# Redesigning a nanobody against TsaE

The target was the tRNA threonylcarbamoyladenosine biosynthesis protein TsaE from Desulfobacterales.

Target sequence: MNAGSSNRPGAFEREFLTRSANQTMALGYALGSALKRPLALFLFGDLGSGKTAFVQGLAPGLGVPGTVAVTSPTYTLVNEYPGRLPLFHVDLYRLPSPADPDEIGLLEIFEENGIVAVEWAERLHAGDLPTCRLDLFFTVTGDSTRSIRIIAYGLDLPDLLKDIDV

Starting nanobody, numbered sequentially along the chain: QVQLQESGGGLVQAGGSLRLSCAAAGRTSSTYIVGWFRQAPGKEREFVGTMDSRGDFTYYADSVKGRFIISRDNAKNTVYLQMNSLKPEDTAVYYCAARSRFFTSESAVDYWGQGTQVTVSS

Predicted structure:
Amino acid sequence: MNAGSSNRPGAFEREFLTRSANQTMALGYALGSALKRPLALFLFGDLGSGKTAFVQGLAPGLGVPGTVAVTSPTYTLVNEYPGRLPLFHVDLYRLPSPADPDEIGLLEIFEENGIVAVEWAERLHAGDLPTCRLDLFFTVTGDSTRSIRIIAYGLDLPDLLKDIDV
Amino acid sequence: QVQLQESGGGLVQAGGSLRLSCAAAGRTSSTYIVGWFRQAPGKEREFVGTMDSRGDFTYYADSVKGRFIISRDNAKNTVYLQMNSLKPEDTAVYYCAARSRFFTSESAVDYWGQGTQVTVSS
Repeated sequence: MNAGSSNRPGAFEREFLTRSANQTMALGYALGSALKRPLALFLFGDLGSGKTAFVQGLAPGLGVPGTVAVTSPTYTLVNEYPGRLPLFHVDLYRLPSPADPDEIGLLEIFEENGIVAVEWAERLHAGDLPTCRLDLFFTVTGDSTRSIRIIAYGLDLPDLLKDIDV
Repeated sequence: QVQLQESGGGLVQAGGSLRLSCAAAGRTSSTYIVGWFRQAPGKEREFVGTMDSRGDFTYYADSVKGRFIISRDNAKNTVYLQMNSLKPEDTAVYYCAARSRFFTSESAVDYWGQGTQVTVSS
């Protein structure tokens, strides 16, 4: 799949190359500070690929206080953080594949007025994903380097991605 | 309209410390993300670091991480760059920069200060 090309209505793609966990966190911050409306973000990638670092940057970008520790909710399934837009941090790692979003309450979380960041989104069927969303694909490209490919589905989301500077 | 004024530059010995100030003025200047760039003679202007308007997120270039600390005093609408363990390679004109959104590239900057010279002698 080539960057900047899509045959789907409303789809847009941008790839970000990061050289450190700190830069991956900065990408999360840049995106979080640009988000103005409720939205679901689906994070795909292996353990250690940068998903949690990204969410740790997303949180302060959404206005989560710096005194709040943001950690992956592997055992709690969902952690909620207050912010300018509330952050619902979801980790599906421990669920069977495919997970039924109705049985785990995920569809109700999507209806909240906030940002939903879903780690291990591979556990879900593509048909269960909201039509307006961001899909983020994290790939390890080296010891400290990552590729984060972001696909935007939604009317205003391509412009948001085009303006991110990291 | 944001106006930025740097101060605190000067001559310092290697291993020493110096603190730069960036005073911001203008309507809505307190909501801007403020960062620092520097330009050594004959080089491109390069990113140093940024801090968001609330002081909750900072981001530094690798070359200065651990040595430089950005802080802010919102009552004075001023952002500081504390430079520690200075090296001759840190010699540059330091510029304060501002944008309403996160940035690391100079082309994204909305407002620039005038620059202040820092010279680190061996």

All structures and effects described here were computed, and none was measured in an experiment.

## The CDR3 and CDR2 contacts

The first mutant was A108→S, at a CDR3 alanine that rested against the target's D165. It was predicted to leave binding about where it was. The serine formed a hydrogen bond with D165, and the nanobody's T104 added one too. An exposed aspartate is already well served by water, which may be why these bonds brought no net gain. The parent, meaning the best design so far, stayed the same.

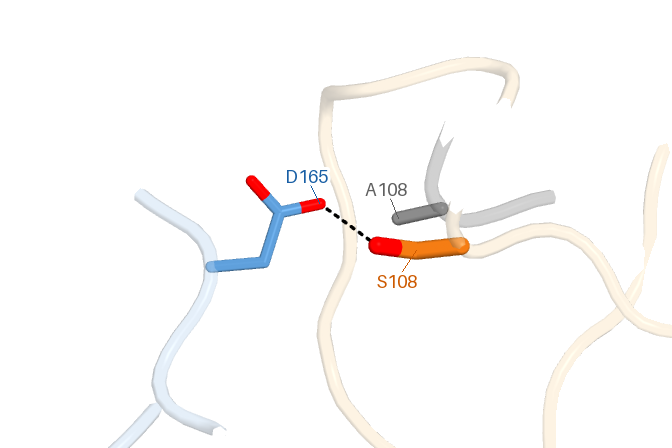
A108→S beside the target's D165, with the old side chain in gray, the new one in orange and the target in blue. These views use one predicted model apiece and draw its polar contacts as dashes; the text goes by what most predictions agree on, which may be fewer bonds.

Next came F57→Y with R99→N. In CDR2, F57 lay against the target's M25, A26 and Y29, while R99 in CDR3 only grazed D163 and D165. Against the parent, the prediction came out far worse. Y57 kept only the contact with Y29, N99 had no lasting partner, and the nanobody's D56 left the target's G66. Poorer packing may have contributed, but the pair could not show which change was responsible.

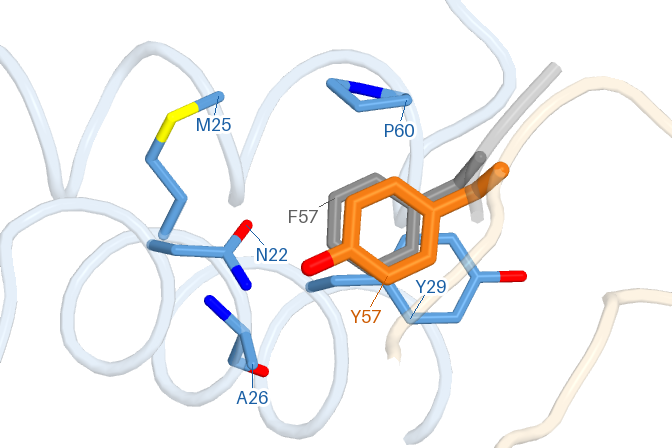
F57→Y with the target's N22, M25, A26, Y29 and P60.

R101→D and F103→E put two acids into CDR3. R101 had formed a salt bridge with the target's D163, and F103 had brushed D165. This binder was expected to bind far less tightly than the parent, and it had no reliable modelled pose. Removing a salt bridge and placing negative charges opposite two aspartates probably turned attraction into repulsion.

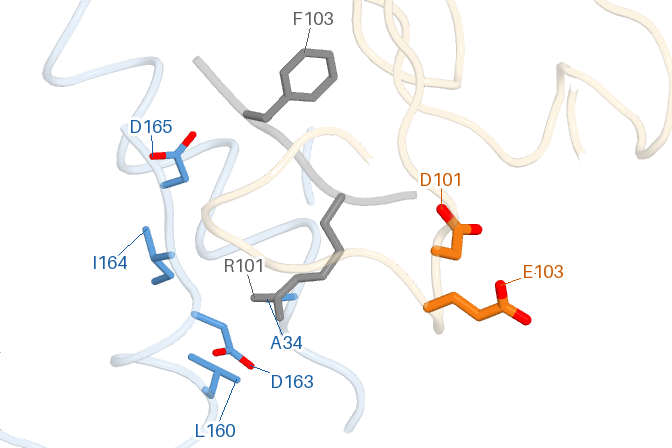
R101→D and F103→E laid onto the parent's pose, with the target's A34, L160, D163, I164 and D165.

Y59→H changed a CDR2 tyrosine that lay across the target's helical residues N22, Q23 and A26. It was predicted to weaken binding. Histidine still touched N22 and A26 but lost Q23. The nanobody's K65 picked up the target's N22 and F102 picked up V166, while D56 lost G66. The smaller ring probably covered the helix less well.

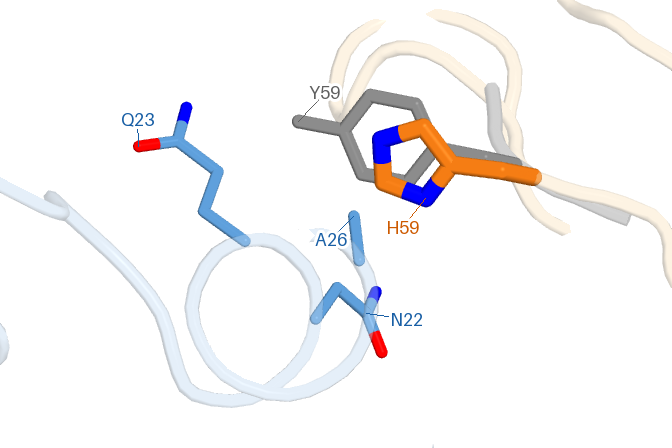
Y59→H with the target's N22, Q23 and A26.

## Around the target's Y29

T31→I and I33→Y were both in CDR1, where T31 had no regular partner and I33 leaned on the target's Y29. The computed comparison favored this mutant, and it became the parent.

Y33 kept the packing on Y29 and added a hydrogen bond to it, while the nanobody's D52 lost its contacts with that residue and D56 lost G66. Elsewhere, Y59 reached the target's M25, and the framework joined in, with the Y60 backbone bonding to N22 and D62 to S20. Since I31 remained out of contact, the tyrosine was the likelier contributor, though the two were not tested separately.

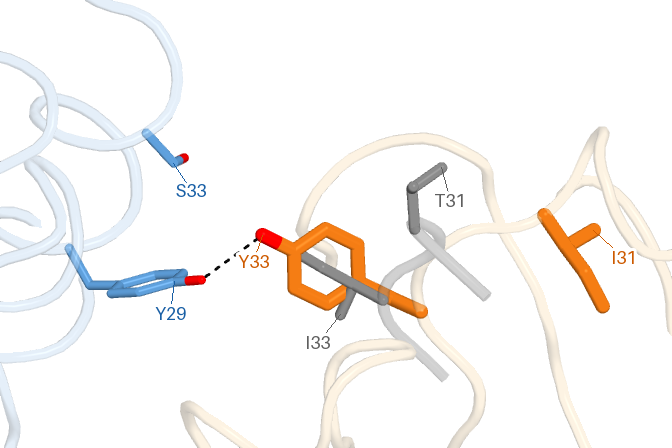
I33→Y and T31→I with the target's Y29 and S33.

The next mutant combined F57→V and R99→T. In the new parent, F57 sat against the target's Y29 and P60, and R99 lightly touched D165. Predicted binding was much weaker than the parent's, with no dependable pose. Valine may have been too short to span Y29 and P60, although the change at 99 could also have mattered.

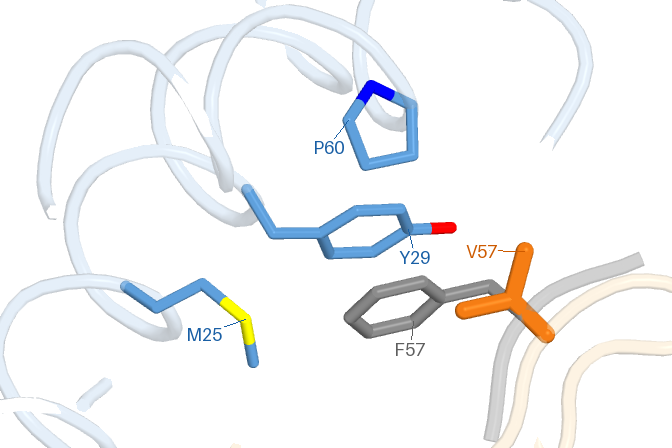
F57→V laid onto the parent's pose, with the target's M25, Y29 and P60.

## CDR3 and the target's D165

F103→T replaced the ring that skimmed the target's D165. It was predicted to worsen binding. T103 hydrogen-bonded to the D165 backbone, Y59 gained bonds to the target's N22, and F102 reached V166. However, the nanobody's T104 lost its backbone bond to D165 and its packing on V166, and K65 left N22. The losses apparently outweighed the gains.

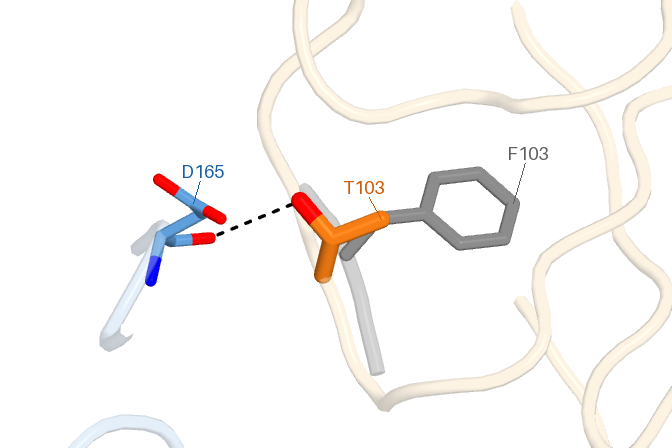
F103→T beside the target's D165.

F103→T and A108→S then returned together, along with S30→D and G55→T. F103 and A108 both bordered the target's D165, whereas S30 and G55 had no stable contacts. The calculations favored this mutant over the parent, and all four changes were carried forward.

T103 bonded to the backbone of D165, and S108 also bonded to that residue. The nanobody's D52 regained its bond to Y29, and Y59 bonded to N22. Meanwhile, T104 and S105 lost backbone bonds to D165, T104 left V166, and D30 and T55 stayed out of contact. Neither CDR3 change had helped alone in its earlier test, so the gain may have come from their combination or from indirect effects of the other two.

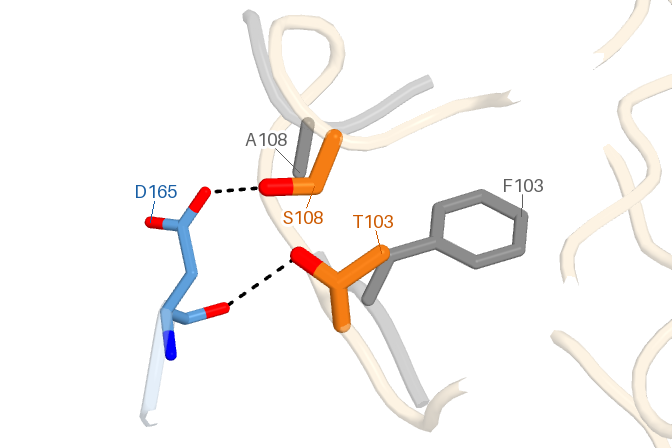
A108→S and F103→T around the target's D165.

## The residues flanking the helix

D52→Q altered the CDR2 aspartate that hydrogen-bonded to the target's Y29. The binder was expected to hold the target far more weakly than the parent did, and no trustworthy pose emerged. Glutamine can also form hydrogen bonds, so its extra length or missing charge was the likely problem.

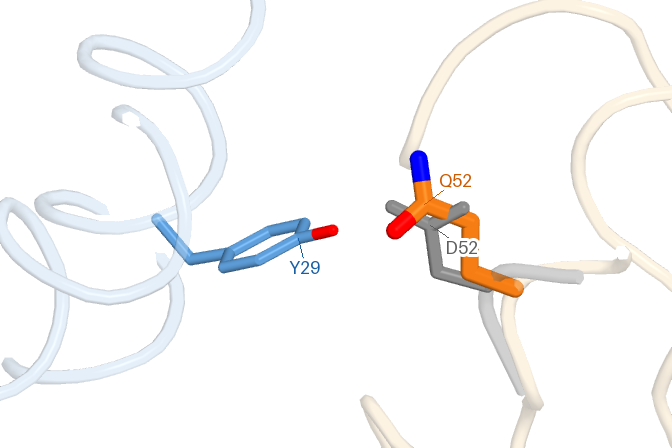
D52→Q laid onto the parent's pose, with the target's Y29.

Y33→I and Y59→L removed two tyrosines. Y33 had packed against and bonded to the target's Y29, while Y59 had bonded to N22 and covered N22 and A26. Together they were predicted to impair binding severely.

I33 made no lasting contact, and L59 kept the packing without the hydrogen bonds. The nanobody's D52 and T55 made new contacts with Y29, but D62 lost the target's S20, and F102 lost A30 and V166. Aliphatic side chains seemed unable to replace rings that both packed and bonded, though the damage could not be divided between them.

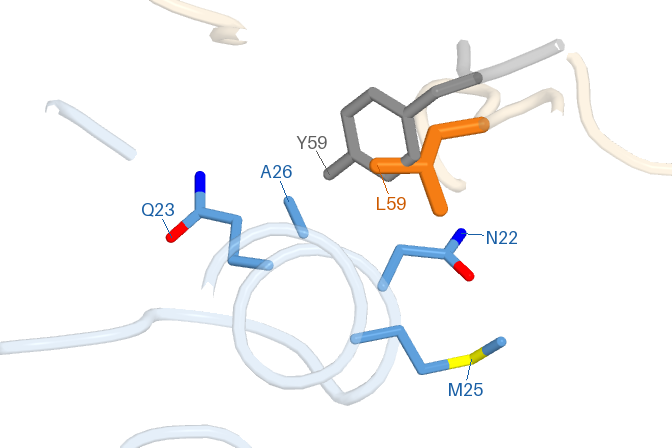
Y59→L with the target's N22, Q23, M25 and A26.

## Along CDR3 and across the binding face

R99→S changed an arginine that by now had no consistent contact with the target. The prediction came out better than the parent's, and the serine was kept. S99 made no steady contact either, so the contacts did not explain the gain. A smaller residue may have let CDR3 settle more comfortably, but that did not account for the asparagine and threonine mutants, each of which had also carried a change at F57.

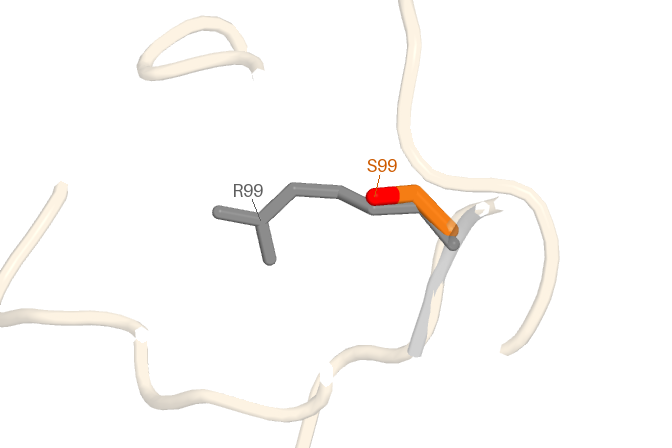
R99→S, with no target residue close enough to be drawn.

T103→K replaced the threonine bonded to the backbone of the target's D165. This binder was expected to bind less tightly than the parent. Lysine lay against D165 without forming a salt bridge, and the backbone bond disappeared. The nanobody's R101 also lost its bond to the D163 backbone, while S107 lost its bond to D165 and S108 its packing there. The long side chain probably disturbed this network, despite its complementary charge.

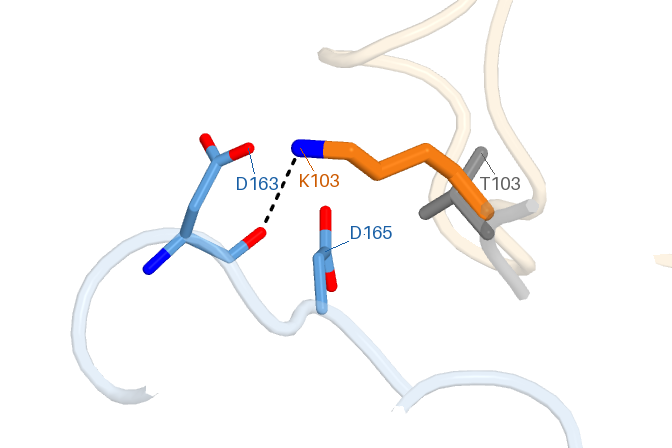
T103→K with the target's D163 and D165.

Another mutant combined D52→W, T103→N, T104→F and S107→Y. D52 had bonded to the target's Y29, and the other three to D165, T104 through a backbone-to-backbone bond. The set was predicted to weaken binding sharply and gave no reliable pose. Large rings may have crowded both polar sites, but no single change could be blamed.

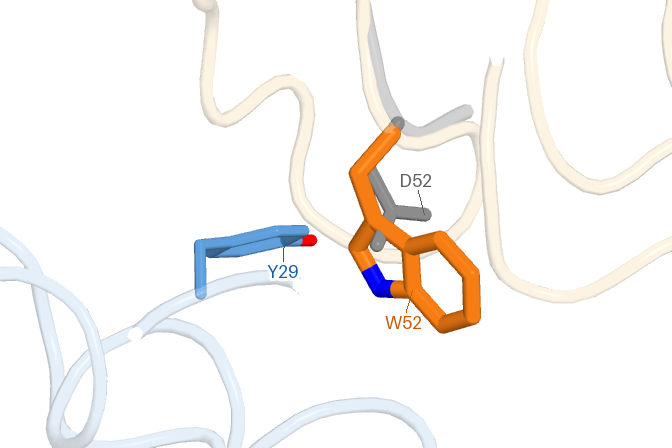
D52→W laid onto the parent's pose, with the target's Y29.

F57→S, Y59→Q, F102→V and S107→N also came together. F57 had covered the target's Y29 and P60, Y59 had covered N22 and A26, and F102 had spanned A26, Y29, A30 and V166. S107 had bonded to D165. The computed result was far worse than the parent's, and the binder could not be placed with confidence. Losing three aromatic rings probably stripped away much of the packing surface.

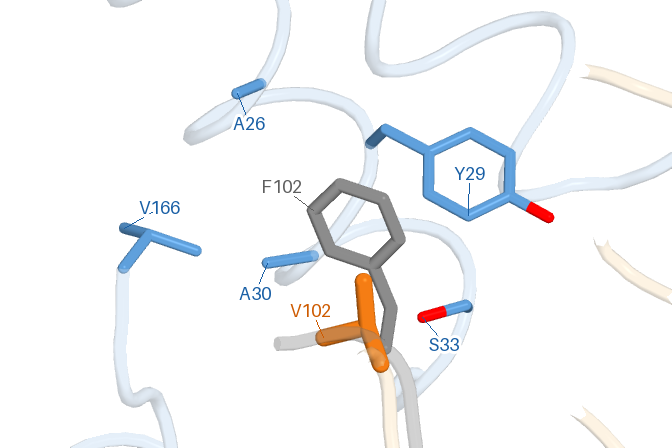
F102→V laid onto the parent's pose, with the target's A26, Y29, A30, S33 and V166.

F57→Y was then paired with S108→A. F57 rested on the target's Y29 and P60, and S108 touched and bonded to D165. This binder was expected to bind about as well as the parent, which was retained.

Y57 kept the same partners as phenylalanine. A108 still touched D165, although the hydrogen bonds to it from positions 105, 107 and 108 vanished. Those bonds therefore seemed to add little. Tyrosine also looked tolerable at 57, casting suspicion on R99→N in the earlier pairing, though the parent had changed since then.

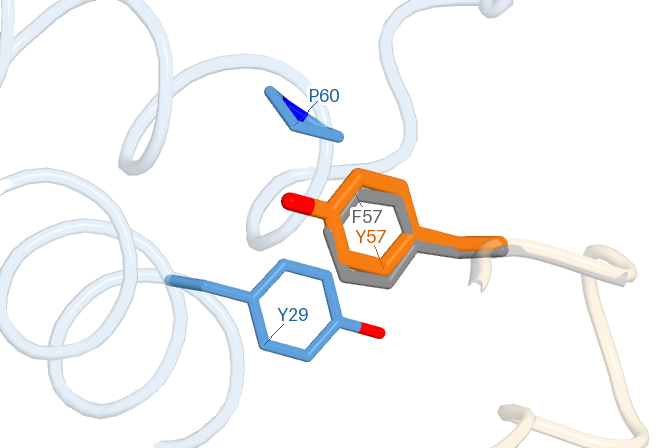
F57→Y with the target's Y29 and P60.

Y33→R and T103→S changed the tyrosine that packed against and bonded to the target's Y29, and the threonine bonded to the D165 backbone. They were predicted to make binding much worse.

R33 bonded to the target's Y29 and S33 but lost the ring's packing. S103 kept the backbone bond and made further contacts with D165. The nanobody's D52 packed on Y29, and T55 reached the target's G63 and G66. However, R101 lost its salt bridge and packing with D163, and S105 lost its bond to D165. The new contacts apparently could not replace the aromatic packing and the salt bridge.

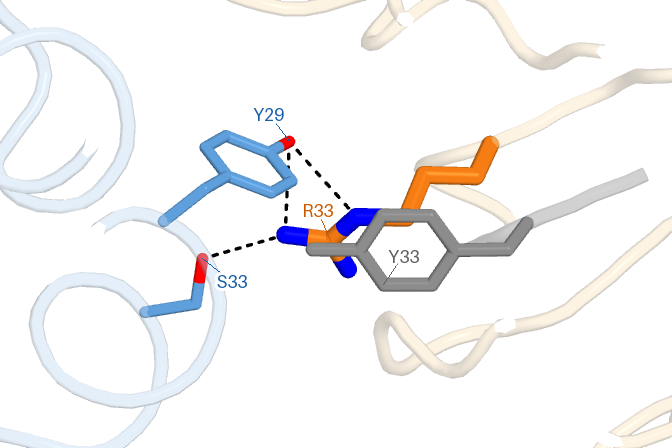
Y33→R with the target's Y29 and S33.

## What this target wants from a binder

The best design was the parent that emerged from R99→S, carrying S30→D, T31→I, I33→Y, G55→T, R99→S, F103→T and A108→S. It had a confidently modelled interface and was predicted to bind far better than the starting nanobody.

Final sequence: QVQLQESGGGLVQAGGSLRLSCAAAGRTSDIYYVGWFRQAPGKEREFVGTMDSRTDFTYYADSVKGRFIISRDNAKNTVYLQMNSLKPEDTAVYYCAASSRFTTSESSVDYWGQGTQVTVSS

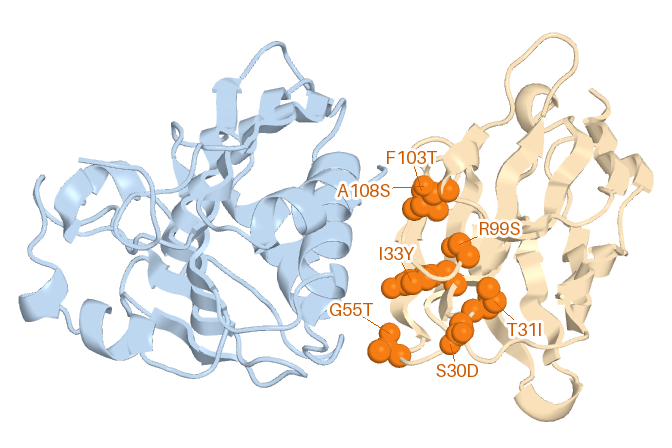
The whole final complex, with the target in pale blue, the binder in pale orange and the side chains that differ from the start as orange spheres.

The predictions favored aromatic cover for the target's helical face from N22 to A30. On the nanobody, that meant Y33 packing against and bonding to Y29, phenylalanine or perhaps tyrosine at 57 spanning Y29 and P60, Y59 over N22 and A26, and F102 reaching from the helix to V166. The short, acidic D52 also bonded to Y29, and framework residues Y60, D62 and K65 supplied hydrogen bonds around the target's S20 and N22.

At the target's acidic end, the predictions favored R101 opposite D163 and small polar residues at 103 to 105 and 107 around D165, although T103 was favored only alongside other changes. Position 108 appeared to accept serine or alanine, and serine was preferred to arginine at 99.

The predictions argued against acids facing D163 and D165, longer or bulkier residues at 52, lysine at 103, and swapping the interface rings for smaller or non-aromatic side chains. Extra hydrogen bonds alone were a poor guide, especially when packing or the R101 salt bridge was lost along the way.